# Redesigning a nanobody against a Klebsiella glycosyl hydrolase domain

A tyrosine on one of the target's helices marks this site, with arginines and glutamates nearby. The target is an Asl1-like glycosyl hydrolase catalytic domain-containing protein from Klebsiella quasipneumoniae, and the binder is a nanobody. All structures and outcomes here come from prediction, and none from measurement.

Target sequence: MNYVDWVVNRYKNYNVTYEIYNEWWSKDIKGYNLDRIMMSANNYVELIKETSEKIHSISPNAKIIAGSLNPLDRRHVYWLEVMMQNGLMNYVDGISIHPYSVNDPDIDFKKIDNFQEEITKRFNNGKTVGIYITEMGYSNSRKGKINALEQEQYIAKYIRLVNSRPYIKGIWWYQLINEKNTTEYESNLGLLNSDLSEKSIMKGFISR

Starting binder: EVQLVESGGGLVQAGGSLRLSCVASGITFGLDSVAWYRQPPGNERDWVATILGKFANYADSVKGRFTVSRDNAKNTLYLQMNSLEPEDTATYYCWDWFNDIWGQGTLVTVSS

Co-folded model of the target and the binder:
Amino acid sequence: MNYVDWVVNRYKNYNVTYEIYNEWWSKDIKGYNLDRIMMSANNYVELIKETSEKIHSISPNAKIIAGSLNPLDRRHVYWLEVMMQNGLMNYVDGISIHPYSVNDPDIDFKKIDNFQEEITKRFNNGKTVGIYITEMGYSNSRKGKINALEQEQYIAKYIRLVNSRPYIKGIWWYQLINEKNTTEYESNLGLLNSDLSEKSIMKGFISR
Amino acid sequence: EVQLVESGGGLVQAGGSLRLSCVASGITFGLDSVAWYRQPPGNERDWVATILGKFANYADSVKGRFTVSRDNAKNTLYLQMNSLEPEDTATYYCWDWFNDIWGQGTLVTVSS
């Protein structure tokens, strides 16, 4: 909370979107233990509620996002559904995703479209749930399923698929340059990104 | 492979009741990704009801009249439809929205 106070005060005059906790699911979601998934979801909603109230006490108009889930993994989706059933959308403005895959983007976007439509209809009264792709990239695929030419073609296709979908509010590419690489952020067309924070509890994104 | 089979449809008088069943096979994460949809004649498919754990969610048009439930031992999702109205006339489907698998549907006709 002291870190949150410092960051939010420092940037309160900017248009900042705050993502609460990077990949919370990684702590607790192993296998198909539904009780663990439900407990993880409930604990994260409490963190989001407390952090969002703190952020809004300093910056009432700040946008808040959470999730960092992979919508291509049913365990992550169930985890999000539990949070949404417990009122997550009362505390956030959108859902962040990290949809890493080695598949053709056409395959992945059919699943992402279904995911976004279902959570919108079931948990947000038909009001569009905005999606933020806060990490995505095809790095580390030299030994994977796709080759360098496919990687270039997939990236280009991915950007086109993002741009054709109004529910996607932003995309930040993560690309490992080598085995020692750190996080690297890029915007989609029309968005300016900067990493305001690297603490696990919160990331800040400046949008235009 | 996921397969969904709906049953229990038919002709019913307004004010009547029907219970629909959706039997699932090949599901790896249980029934939580399976939802009830319906397609009225000449219209698009509309969401009806979903159950997640013990919590049910309903479209506004069916709240208070329809009840979704499940029997995990039988891999079966149920839709109890009470106080049926002619506007409920539709083909009713289950959909595993995560795998994008539809059942064949069961027709419900509500006469006035």

Numbering runs sequentially along each chain, without an antibody scheme. Each mutant is compared with the baseline, the best design so far.

## W97->Y

In CDR3, W97 rests against target V77 and E118, and its backbone hydrogen-bonds to target N114. Our calculations indicate that W97->Y disfavors complex formation, so the baseline stands. The mutant cannot be placed reliably, leaving the cause unclear.

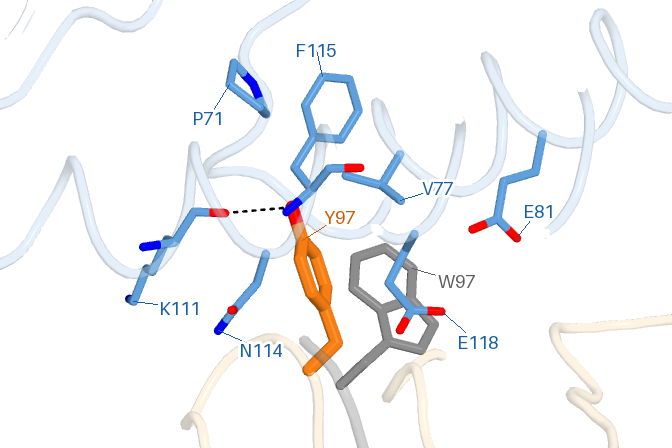
W97->Y near target V77, N114 and E118, with the old side chain in gray, the new in orange and target residues in blue. The close-ups each come from a single predicted structure, whose polar contacts are dashed; the text goes by what most predictions agree on, which may be fewer bonds.

## L52->I + F55->Y

In CDR2, L52 touches target Y78 and E81, while F55 lies against target Q85. Placed in the baseline, L52->I + F55->Y shifts predicted binding unfavorably and is dropped. The binding mode is uncertain, and neither replacement can be blamed individually.

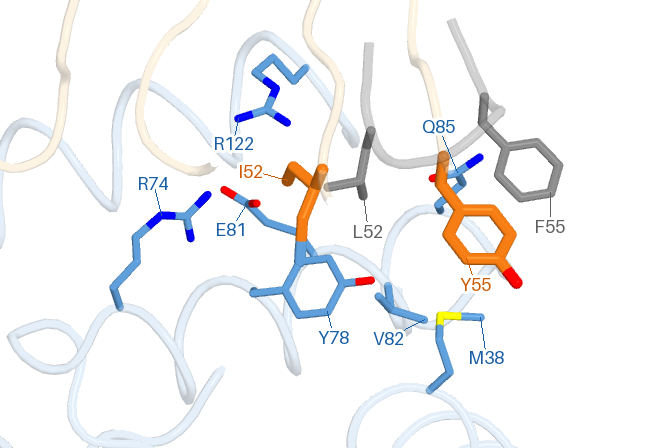
L52->I + F55->Y beside target Y78, E81 and Q85.

## G53->P + K54->L

Neither G53 nor K54 in CDR2 holds a steady contact with the target. This double replacement strengthens predicted binding and becomes the baseline.

The nanobody repositions, with P53 meeting target L34 and Y78, and L54 reaching target M38. Binder D32 trades a backbone hydrogen bond to target R74 for a salt bridge, while binder F29 leaves target R74 and R75. Covering a hydrophobic patch probably helps, and proline may stiffen the loop, but the two replacements share the credit.

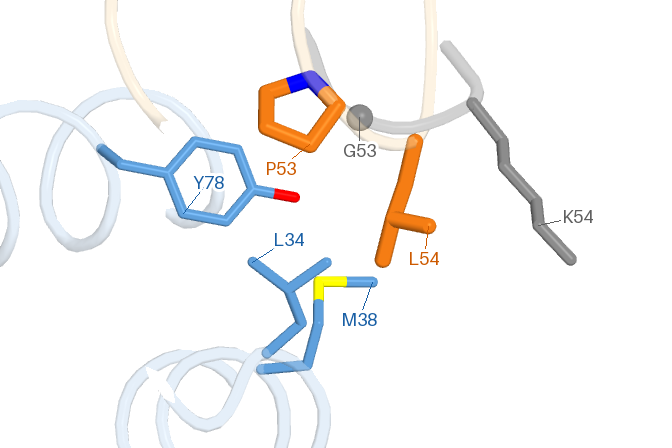
G53->P + K54->L near target L34, M38 and Y78, with the old binder overlaid on the new pose.

## F55->K

Binder F55 now lies against target V82 and Q85. The computed effect of F55->K on binding is a large reduction, and phenylalanine stays. No dependable pose emerges, but a flexible, charged side chain is plausibly a poor cover for the target's valine.

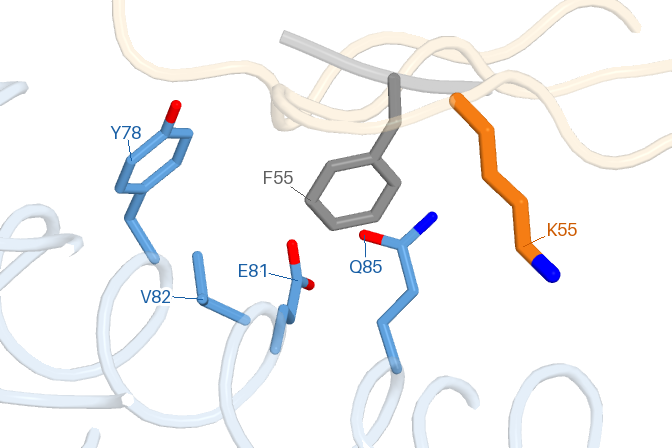
F55->K beside target V82 and Q85.

## N57->H

N57 in CDR2 hydrogen-bonds to target Q85. With N57->H installed, the nanobody is predicted to be an inferior binder, so the baseline holds. Histidine keeps that bond and reaches target F123. Elsewhere, binder Y37 gains a hydrogen bond to target K121 and binder W95 loses target E118. These mixed changes do not explain the decline.

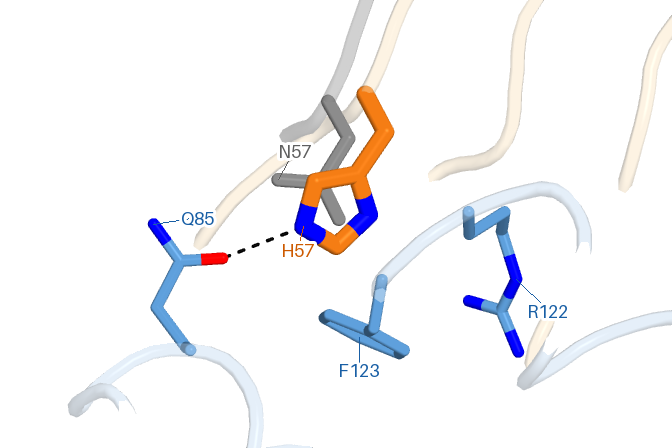
N57->H among target Q85, R122 and F123.

## D100->K

D100 in CDR3 forms a salt bridge with target K110 and a hydrogen bond with target N114. Our calculations indicate that D100->K strongly disfavors complex formation, and it is discarded. The pose is unresolved, though reversing the charge beside a lysine would be expected to turn attraction into repulsion.

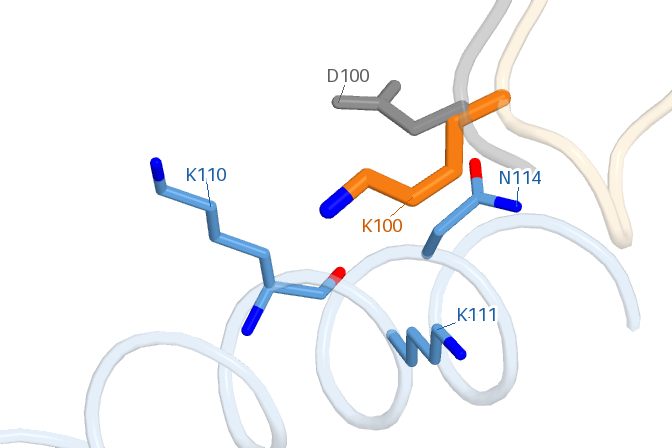
D100->K near target K110, K111 and N114.

## W97->Y with P53 and L54 present

In the current baseline, W97 contacts target V77, N114 and E118, still with its backbone bond to N114. Here W97->Y shifts predicted binding very favorably and is carried forward.

Y97 hydrogen-bonds to target E81 and nestles against target N114, F115 and E118. Binder N57 gains a hydrogen bond to target R122, as does binder Y37 to target K121. The same replacement lost ground before CDR2 changed, which suggests that the shifted pose lets the tyrosine hydroxyl reach the glutamate.

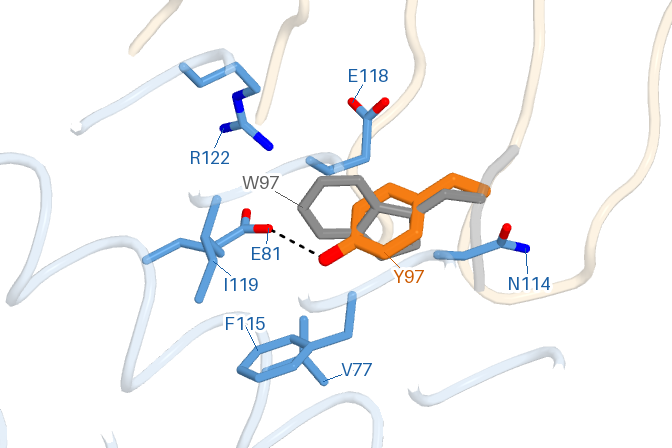
W97->Y among target E81, N114, F115 and E118.

## D100->W

Binder D100 still forms its salt bridge with target K110. The bulky D100->W replacement greatly weakens predicted binding and is set aside. Tryptophan touches target K110 and N114 but cannot pair charges. Binder W95 also loses target N114, and binder F98 loses a backbone hydrogen bond to target K111. Extra surface apparently cannot substitute for a small acidic group.

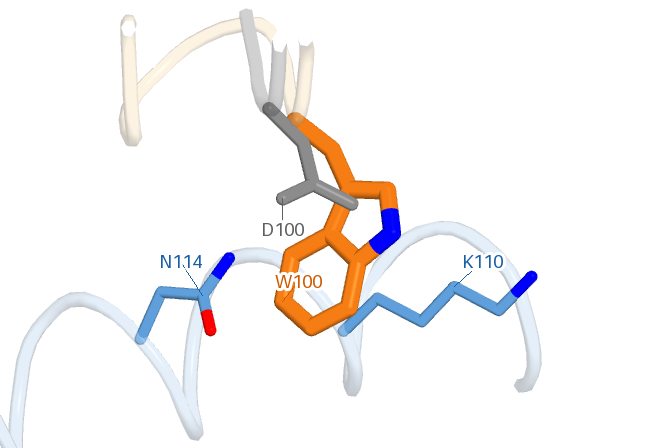
D100->W beside target K110 and N114.

## N99->S + D100->R

In CDR3, N99 hydrogen-bonds to target R74, and D100 pairs with target K110. The modelled effect of N99->S + D100->R on binding is a steep reduction, leaving the baseline unchanged. No trustworthy pose results. Charge repulsion would fit the earlier lysine mutant, although the serine's share is unknown.

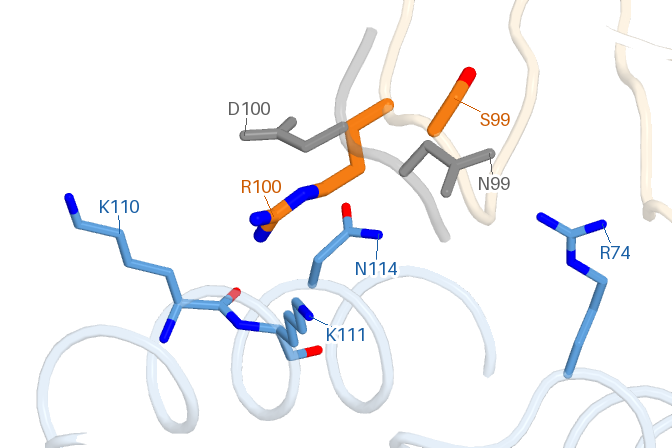
N99->S + D100->R near target R74, K110, K111 and N114.

## L52->T

Binder L52 sits against target Y78 and E81. With L52->T installed, the nanobody is predicted to be a superior binder and becomes the baseline.

Threonine keeps only the Y78 contact, but its neighbors gain. Binder T50 hydrogen-bonds to target E118, binder L54 reaches target Y78, and binder N57 settles against target R122. A smaller, more polar side chain may let CDR2 seat closer.

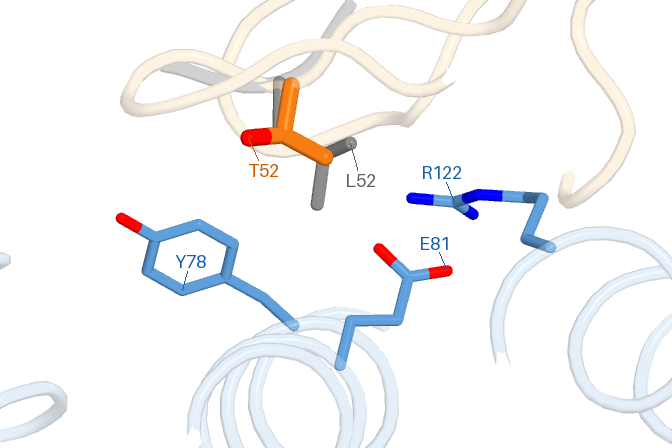
L52->T near target Y78, E81 and R122.

## T28->I + F29->S

Neither T28 nor F29 in CDR1 now touches the target consistently. Our calculations indicate that T28->I + F29->S disfavors complex formation, so it is not kept. I28 stays clear of the target, and S29 only grazes target R74. The contacts offer no explanation, though the original residues may support the loop's shape.

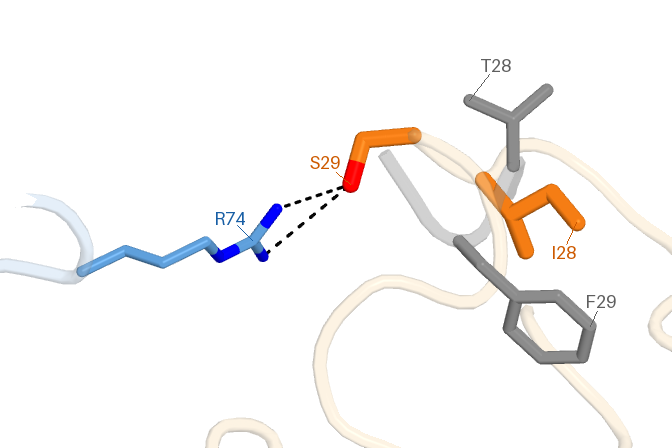
T28->I + F29->S near target R74, with the old binder overlaid on the new pose.

## S33->D + N57->H

S33 in CDR1 hydrogen-bonds to target E81 and R122. Binder N57 bonds to target Q85 and R122 and touches target F123. Placed in the baseline, S33->D + N57->H shifts predicted binding sharply downward and is dropped.

D33 forms a salt bridge with R122 but puts negative charge near E81, while H57 lacks the hydrogen bond to R122. Binder T50 also loses its bond to target E118. Either replacement could be responsible.

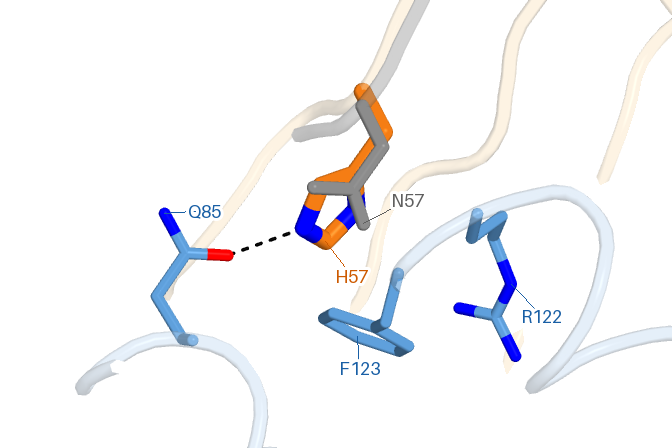
N57->H beside target Q85, R122 and F123.

## F55->M + F98->L

Binder F55 covers target E81, V82, Q85 and F123. F98 in CDR3 spans target L72, D73, R74 and V77, with a backbone bond to target K111. This aromatic-to-aliphatic pair greatly weakens predicted binding, and both phenylalanines stay.

M55 keeps the same partners, whereas L98 retains only R74 and V77. Lost coverage at binder position 98 is a plausible cause, but the methionine may contribute.

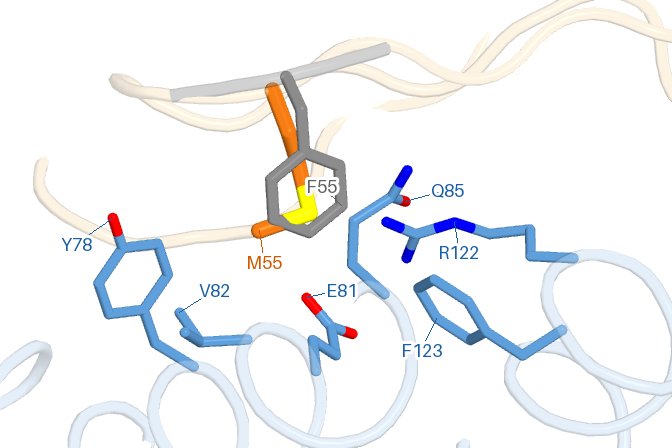
F55->M among target E81, V82, Q85 and F123.

## S33->T + F55->Y

Binder S33 bridges target E81 and R122, and binder F55 covers the patch around target V82. The computed effect of S33->T + F55->Y on binding is a large reduction, so the baseline remains.

The pose shifts. T33 exchanges both hydrogen bonds for a backbone bond to target Y78, and Y55 bonds to E81 but leaves the rest of its patch. Binder L31 loses target L34, R75 and Y78. Either added group might force this rearrangement.

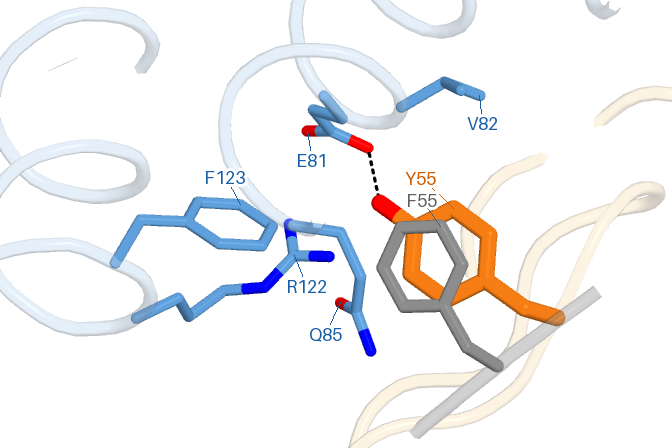
F55->Y near target E81, V82, Q85 and F123.

## N57->H with T52 and Y97 present

Binder N57 hydrogen-bonds to target Q85 and R122 and rests against target F123. With N57->H alone installed, the nanobody is predicted to be a far inferior binder, and asparagine stays.

Histidine keeps those contacts, yet binder L31 gives up its packing against target L34, R75 and Y78, and new backbone bonds to Y78 evidently do not compensate. The larger ring may disturb how the nanobody sits, consistent with every H57 mutant faring worse.

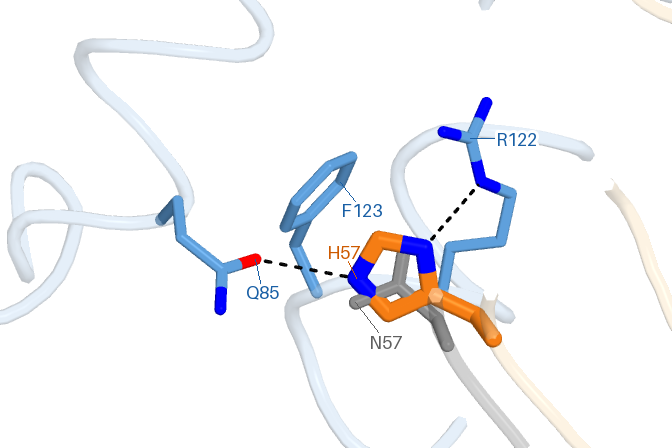
N57->H alongside target Q85, R122 and F123.

## The resulting design and what the target favors

The best design carries L52->T + G53->P + K54->L + W97->Y. It is predicted to bind far better than the starting nanobody, with a confidently modelled interface.

Final binder: EVQLVESGGGLVQAGGSLRLSCVASGITFGLDSVAWYRQPPGNERDWVATITPLFANYADSVKGRFTVSRDNAKNTLYLQMNSLEPEDTATYYCWDYFNDIWGQGTLVTVSS

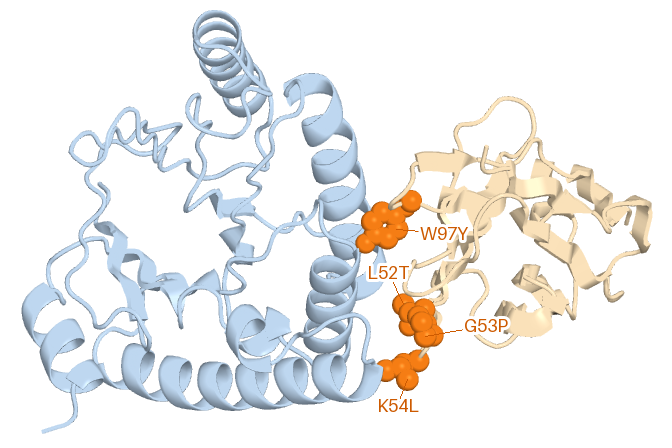
The final complex, with the target in pale blue, the binder in pale orange and the changed side chains as orange spheres.

The predictions favor nonpolar cover around target Y78, L34 and M38, supplied by binder L31, P53 and L54, with a small threonine at binder position 52. Binder F55 and F98 cover the patches around target V82 and V77, although only position 55 is tested alone.

The polar center, target E81, Q85, E118 and R122, appears to suit neutral hydrogen-bonding side chains: binder S33, Y37, T50, N57 and, given the remodelled CDR2, Y97. Acidic residues suit the basic edges, with binder D32 at target R74 and binder D100 beside target K110 and N114.

On the binder, the predictions argue against positive charge or bulk at position 100, lysine at 55 and histidine at 57. They also caution against changing S33 or F98, though that evidence comes only from paired replacements.